# Shaping a nanobody interface against FHX52_1342

## The target and its site

The target is FHX52_1342, a UPF0225 protein from Actinomycetes; the sequence used here may represent one domain of it. Its site comprises several strands, part of a helix and the neighbouring loops.

Target sequence: MTLGGGSRVVPEGELCPCDSTLPYAACCGPLVAGERLASTAEQLMRSRYTAYAVGEALHGWRTWHPATRPERVTPDPATTWTGLTVLRVEGGGEDDETGVVEFVARWREPSAGRGARTGELHEVSRFGRRAGRWLYVDGDVG

Starting nanobody sequence: QVQLQESGGGLVQAGGSLRLSCAASGSISDYPEKGWYRQAPGKQREFVAISLGMFLLYAGSVKGRFTISRDNAKNTVYLQMNSLEPEDTAVYYCNVKRFSEEYWGQGTQVTVSA

Predicted complex (target, then binder):
Amino acid sequence: MTLGGGSRVVPEGELCPCDSTLPYAACCGPLVAGERLASTAEQLMRSRYTAYAVGEALHGWRTWHPATRPERVTPDPATTWTGLTVLRVEGGGEDDETGVVEFVARWREPSAGRGARTGELHEVSRFGRRAGRWLYVDGDVG
Amino acid sequence: QVQLQESGGGLVQAGGSLRLSCAASGSISDYPEKGWYRQAPGKQREFVAISLGMFLLYAGSVKGRFTISRDNAKNTVYLQMNSLEPEDTAVYYCNVKRFSEEYWGQGTQVTVSA
């Protein structure tokens, strides 16, 4: 665990950071821990958001499609993620090979000694299945 | 419309360092995708380092030698380039993007001599 911006432990029974209204342990927790694979693109997307929100960046890298994954990916340390709203899901079901998930992630950016800034990331994310696994391919951000 | 101006390029010996700056005429926090590309003579433009949503992304060609950062209060994106090699010689471009809205700077020349 790193000070100030590192990962945090999610208390037992706490609601999932992805705002599904389910407990973390019954939502993204098993996926972030690598104990279960996502059954749908939306499940994967929520688990990737949650992983970054709690500082578990390796989950994000491991679930990035190898064909599009950059050589090196690091979390942006200036961003604290504070909420998620899924706007649209197209495809990405248990029997699909591709999917699109459109979402808004809310963020806060603490400043050194001055007030925090808040905002939103709007993304249309594309997902593909490879060898039975859902993987993030790429996305358009706004 | 956002205007971007790169600075900090120049001539440097191999092994040296440079810090590129990209000053924006508007808020860079409105553009979740921002970063640096480069184009060497006779080659296609390639990405170098990008801040994209929740990530900082780096091309394999930079081999951990470059670091992207930003100062949202100054509307400026930076590229710290260490251990420069002759193959890093290129025009370096700043870019900001959200959905279909994309802006480029004019570029700054980086030349690395042997």

Numbering is sequential along each chain and follows no antibody scheme. In the starting model, the nanobody's CDR2 runs beside the target strand from Glu71 to Thr74 and reaches the target's aromatic Tyr52, Trp64 and Trp81. CDR1 and CDR3 gather around target Leu121, His122 and the end of the chain, Asp140 to Gly142.

Every structure and outcome here comes from computational prediction, and nothing has been measured in a laboratory. Each candidate carries one or more replacements in the nanobody and is compared with the parent, the best design up to that point.

## CDR3 and its neighbours at the target's chain end

Candidate 1 changes Leu52 to Val and Tyr58 to Thr in CDR2, and Phe99 to Val in CDR3. It comes out far behind in the prediction. In the parent, Leu52 rests against target Val141, Tyr58 lies along target Arg72, and Phe99 covers target His122 and Asp140 to Gly142. The candidate cannot be placed reliably, so its contacts are unknown. All three side chains shrink and may leave too little surface to hold the complex together.

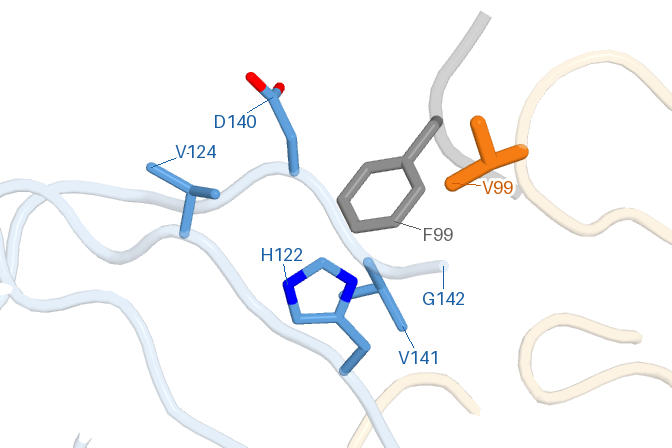
Phe99 to Val beside target His122, Val124 and Asp140 to Gly142, with the old side chain gray, the new one orange and target residues blue. The close-ups each come from a single predicted structure, whose polar contacts are dashed; the text follows the consensus of the predictions, so the two can differ.

Candidate 2 combines Pro32 to Ile in CDR1 with Phe99 to Trp, and predicted affinity falls steeply. The parent's Pro32 touches target Leu121, Val141 and Gly142, sharing the chain end with Phe99. No dependable binding arrangement emerges. Enlarging both residues may crowd this region, or losing proline may alter the shape of CDR1.

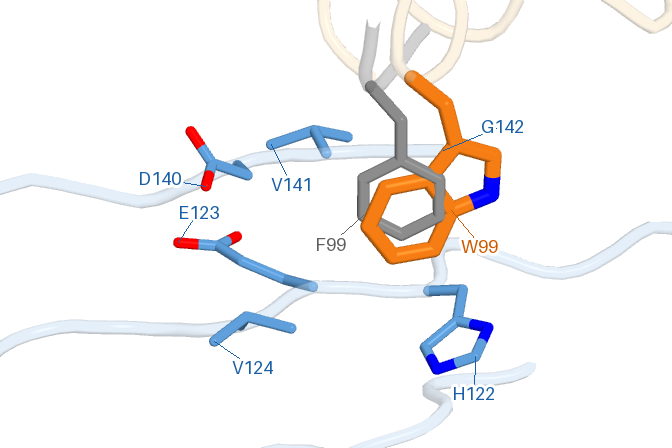
Phe99 to Trp near target His122 to Val124 and Asp140 to Gly142.

In candidate 3, Leu52 to Val accompanies Phe99 to Ser. The modelled interface deteriorates severely. Both original side chains lie against target Val141, and a shorter valine with a small, polar serine would plausibly leave it exposed. The nanobody's position is too uncertain to confirm this.

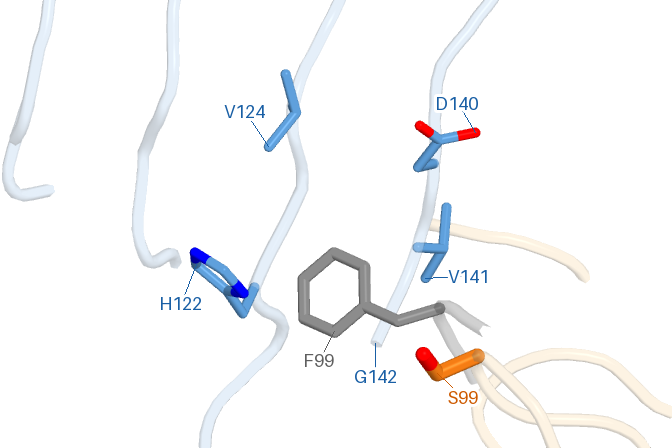
Phe99 to Ser with target His122, Val124 and Asp140 to Gly142.

Candidate 4 changes Leu52 to Ala and Leu56 to Asp in CDR2, a pair predicted to be very harmful. The parent's Leu56 forms a backbone hydrogen bond with target Thr74 and leans on target Asp76. An aspartate here could repel Asp76, while alanine at 52 offers little to target Val141. Both explanations rest on the parent, since the new complex is not modelled with confidence.

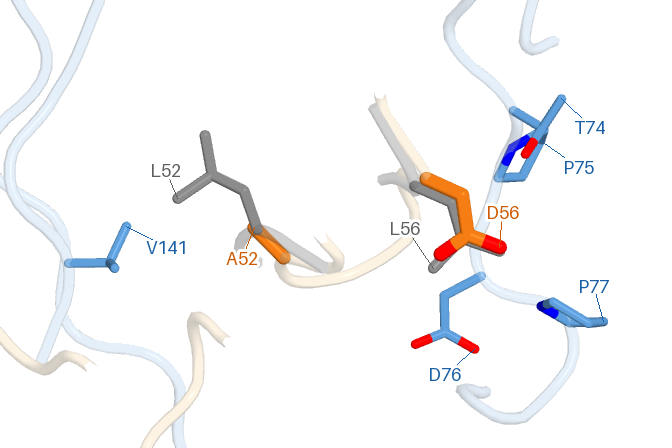
Leu56 to Asp and Leu52 to Ala, laid onto the parent's pose, with target Thr74 to Pro77 and Val141.

Candidate 5 pairs Leu57 to Met in CDR2 with Phe99 to Trp. Predicted affinity rises sharply, and this becomes the parent. Tryptophan keeps phenylalanine's contacts, including the backbone hydrogen bond to target Val141, and its larger ring also reaches target Val124. Met57 stays against target Trp64 and Pro70 but gives up Val73.

The wider hydrophobic coverage at 99 is a plausible source of the gain, although neither replacement is tested alone. Trp99 is evidently acceptable in this setting, which suggests that the difficulty in candidate 2 involves Ile32 or that particular combination.

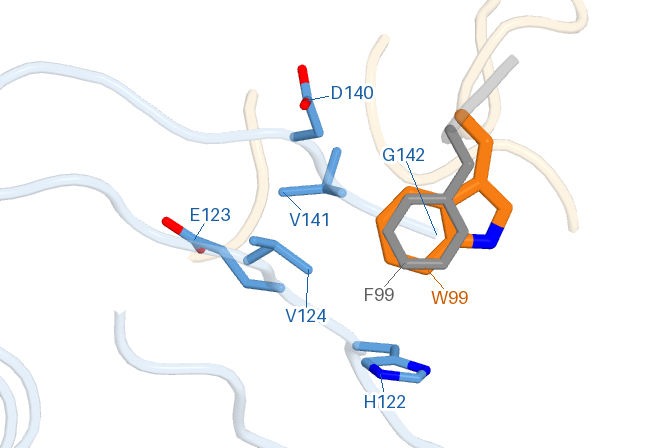
Phe99 to Trp among target His122 to Val124 and Asp140 to Gly142.

## CDR1 and the helix-facing side of CDR2

Candidate 6 makes the single replacement Pro32 to Asn and falls far behind in the prediction. Asparagine remains in contact with target Leu121 and Val141, and forms hydrogen bonds to the backbone of target Glu120 and Gly142. It loses proline's close fit against Gly142. These contacts do not readily explain so large a loss; perhaps the new bonds fail to repay the cost of taking an amide out of water in this setting.

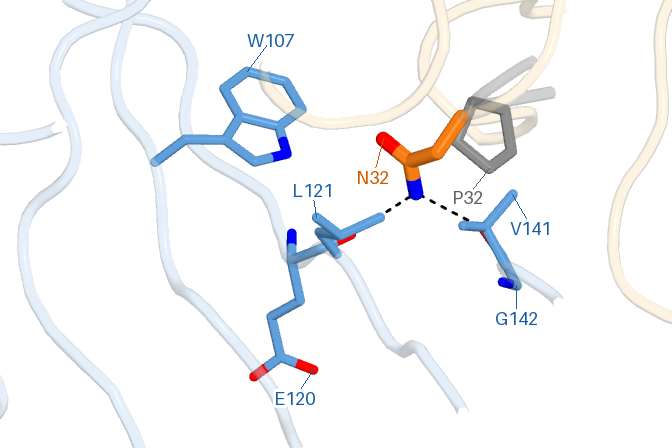
Pro32 to Asn with target Trp107, Glu120, Leu121, Val141 and Gly142.

Candidate 7 changes Ser29 to Ile in CDR1, Phe55 to Val in CDR2 and Trp99 to Phe. Predicted affinity is essentially unchanged, and the parent stays. Serine only grazes target Arg117, whereas isoleucine settles against both Arg117 and Trp107. Meanwhile, Val55 loses target Trp64 and Phe99 loses target Val124. A gain in CDR1 may therefore be cancelling losses elsewhere.

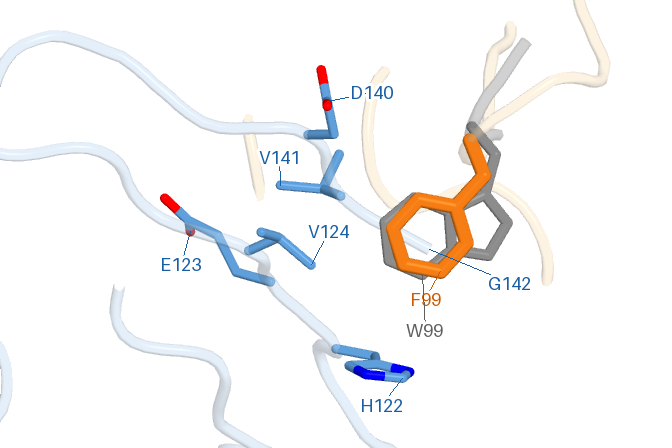
Trp99 to Phe beside target His122 to Val124 and Asp140 to Gly142.

Candidate 8 combines Ser29 to Ile with Met54 to Leu and Phe55 to Gln in CDR2. The modelled interface improves, and all three are carried forward. Ile29 again meets target Trp107 and Arg117. Leu54 keeps methionine's contacts with target Tyr49, Tyr52 and Trp81 and adds Leu121, though a backbone hydrogen bond to target Asp76 disappears.

Gln55 preserves phenylalanine's contacts with target Tyr52, Trp64 and Val73 while adding a hydrogen bond to that tyrosine. Glutamine seems to suit the spot because it is long enough to lie along aromatic rings and ends in a polar group. The credit, however, belongs to the set.

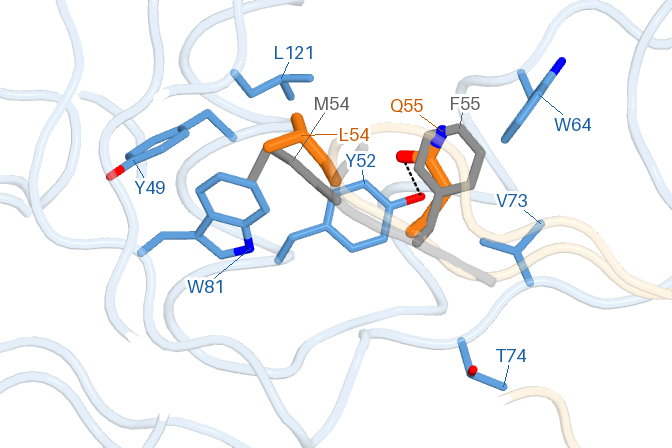
Met54 to Leu and Phe55 to Gln with target Tyr49, Tyr52, Trp64, Val73, Trp81 and Leu121.

## Along the length of CDR2

With Tyr58 to His, candidate 9 comes out behind in the prediction. Both residues lie against target Arg72 and share a backbone hydrogen bond with it, so the contacts alone do not explain the difference. Tyrosine's larger, electron-rich ring may be the better partner for a positively charged arginine.

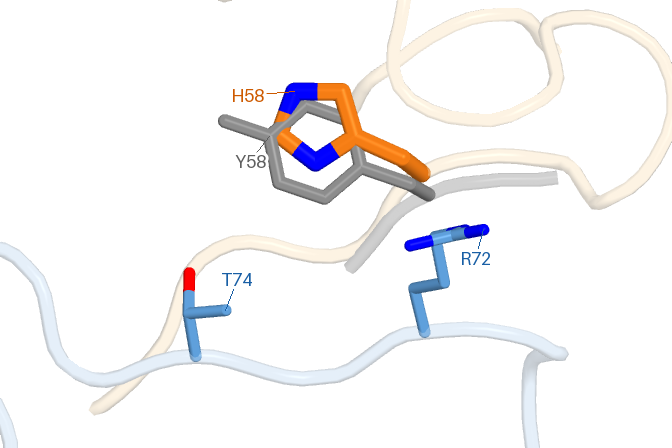
Tyr58 to His beside target Arg72 and Thr74.

Candidate 10 changes Leu56 to Tyr, and predicted affinity falls. Tyrosine retains the backbone bond to target Thr74, adds a hydrogen bond to Asp76 and reaches Pro77. Nearby, however, binder Leu54 leaves target Tyr49, Tyr52 and Leu121 for Thr79, Trp107 and a backbone bond with Asp76. The local gains appear to come at the price of pulling a neighbour from its hydrophobic seat.

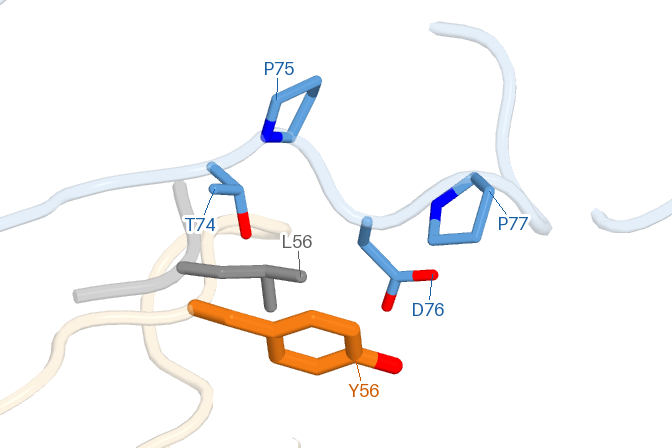
Leu56 to Tyr alongside target Thr74 to Pro77.

Gly53 to Leu, in candidate 11, is predicted to be strongly harmful. Glycine makes only glancing contact with target Trp81, Leu121, Glu123 and Val141. Leucine engages target Trp107 and Leu121, but binder Leu54 loses target Tyr49 and binder Gln55 loses target Trp64. The added bulk probably displaces the loop, which may also depend on glycine's backbone freedom.

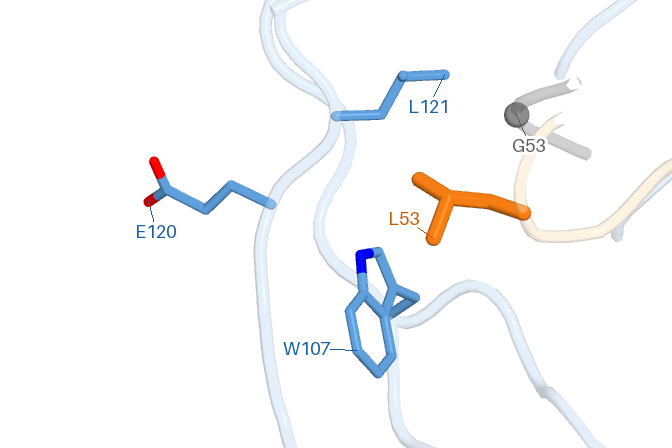
Gly53 to Leu, with the parent laid onto the new pose, near target Trp107, Glu120 and Leu121.

Candidate 12 carries Leu54 to Phe and Ala59 to Leu in CDR2, together with Trp99 to Gly. The modelled interface deteriorates greatly. Phe54 adds target Phe103 and Ala105 to leucine's contacts, while Leu59 finds no steady partner where alanine brushes target Glu71. Gly99 keeps only a trace of contact with target Val141 and loses the backbone bond. Binder Pro32 also parts from target Leu121 and Gly142, and binder Met57 from target Trp64. Removing the tryptophan is the likeliest cause, and the value of Phe54 alone remains unknown.

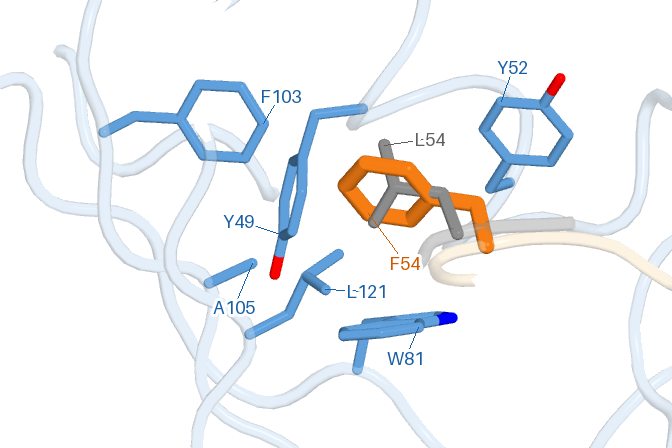
Leu54 to Phe among target Tyr49, Tyr52, Trp81, Phe103, Ala105 and Leu121.

## CDR1 and the strand-facing side of CDR2

Candidate 13 applies Pro32 to Asn to the current parent. It comes out ahead in the prediction and becomes the new parent. As in candidate 6, asparagine bonds to the backbone of target Glu120 and Gly142. Here it also preserves all of proline's contacts and adds a bond between its own backbone and that of Gly142, while binder Arg98 comes to rest against the same glycine.

The parents of candidates 6 and 13 differ only at positions 29, 54 and 55. Those replacements may seat the loops so that asparagine fits more closely. The effect of a replacement can thus reverse with its surroundings.

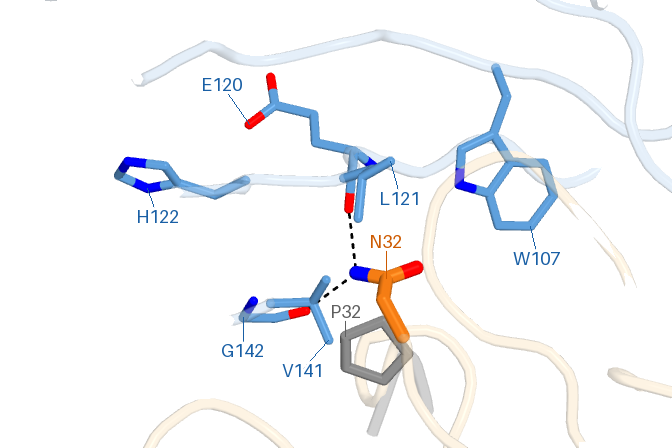
Pro32 to Asn with target Trp107, Glu120 to His122, Val141 and Gly142.

Candidate 14, Leu56 to Val, is predicted to be harmless but brings no clear gain, so leucine stays. Valine keeps both the backbone bond to target Thr74 and the contact with Asp76. Binder Ser51 gains a hydrogen bond to that aspartate and binder Leu54 reaches target Phe103, without evident benefit. Either aliphatic side chain seems adequate at 56.

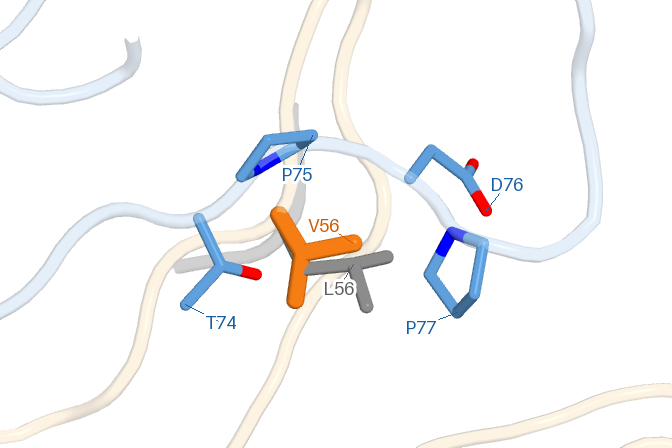
Leu56 to Val alongside target Thr74 to Pro77.

Candidate 15 changes Ile29 to Ser and Asn32 to Pro, restoring the starting CDR1. Predicted affinity falls. Position 29 loses target Trp107 and most of its contact with Arg117, and position 32 loses its hydrogen bonds to target Glu120 and Gly142. A salt bridge gained between binder Arg70 and target Glu109 apparently does not compensate. The result agrees with candidate 13 but does not isolate the contribution of Ile29.

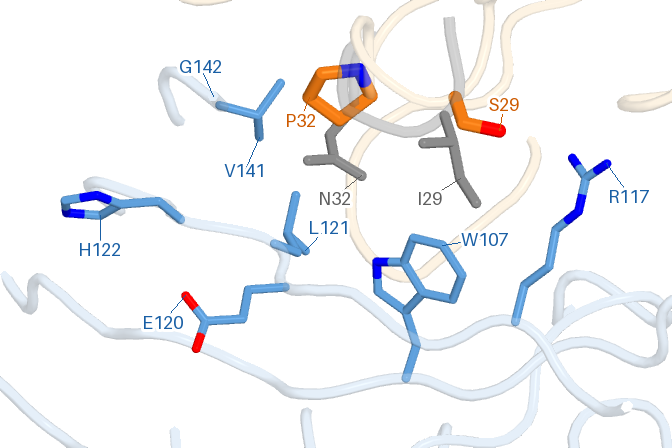
Asn32 to Pro and Ile29 to Ser with target Trp107, Arg117, Glu120 to His122, Val141 and Gly142.

Candidate 16 changes Ser51 to Asp and Tyr58 to Trp in CDR2, and lands far behind in the prediction. The parent's Ser51 sits at the fringe of target Asp76, so an aspartate would bring like charges together. Tryptophan may also fit less well than tyrosine along target Arg72. With no trustworthy model of the new complex, either or both could be responsible.

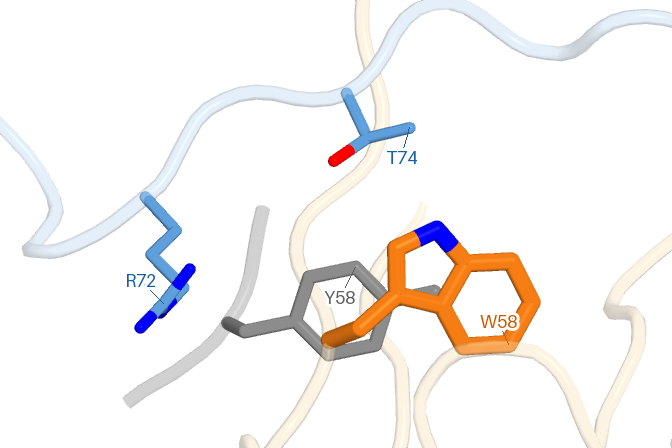
Tyr58 to Trp beside target Arg72 and Thr74.

## The whole interface

The best design is candidate 13, which has a confidently modelled interface and comes out far ahead of the starting nanobody in the prediction. It carries Ser29 to Ile, Pro32 to Asn, Met54 to Leu, Phe55 to Gln, Leu57 to Met and Phe99 to Trp.

Final nanobody sequence: QVQLQESGGGLVQAGGSLRLSCAASGSIIDYNEKGWYRQAPGKQREFVAISLGLQLMYAGSVKGRFTISRDNAKNTVYLQMNSLEPEDTAVYYCNVKRWSEEYWGQGTQVTVSA

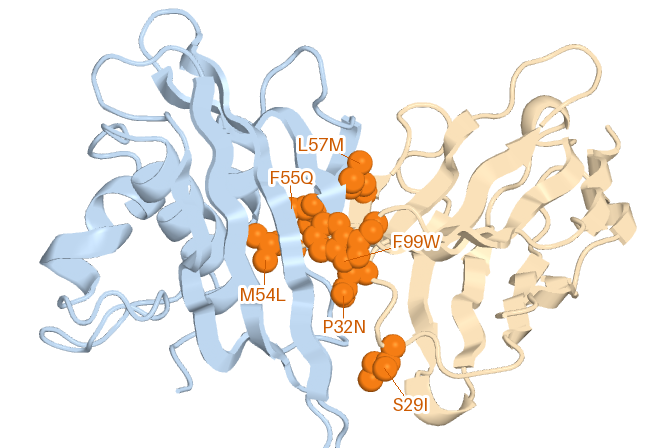
The final complex, with the target pale blue, the nanobody pale orange and side chains that differ from the start as orange spheres.

The predictions favor a binder that pairs its backbone with the target in two regions: positions 56 and 58 with target Thr74 and Arg72, and positions 99 and 32 with target Val141 and Gly142. Along the first, they prefer leucine or valine at 56 and tyrosine at 58, with Met57 lying against target Trp64 and Pro70. At the second, they favor a large aromatic residue at 99, with Leu52 retained beside target Val141. Binder Arg70 and Asn72 add polar framework contacts to target Asp76 and Glu109.

Around the target's aromatic residues, the favored combination is hydrophobic Ile29 and Leu54 with the long, polar Gln55. Asparagine at 32 is predicted to help only once that set is present.

The predictions argue against bulk at 53, tyrosine at 56 and histidine at 58. They also discourage small side chains at 52 and 99, and acidic ones at 51 or 56 near target Asp76, although those warnings come from candidates with several replacements at once.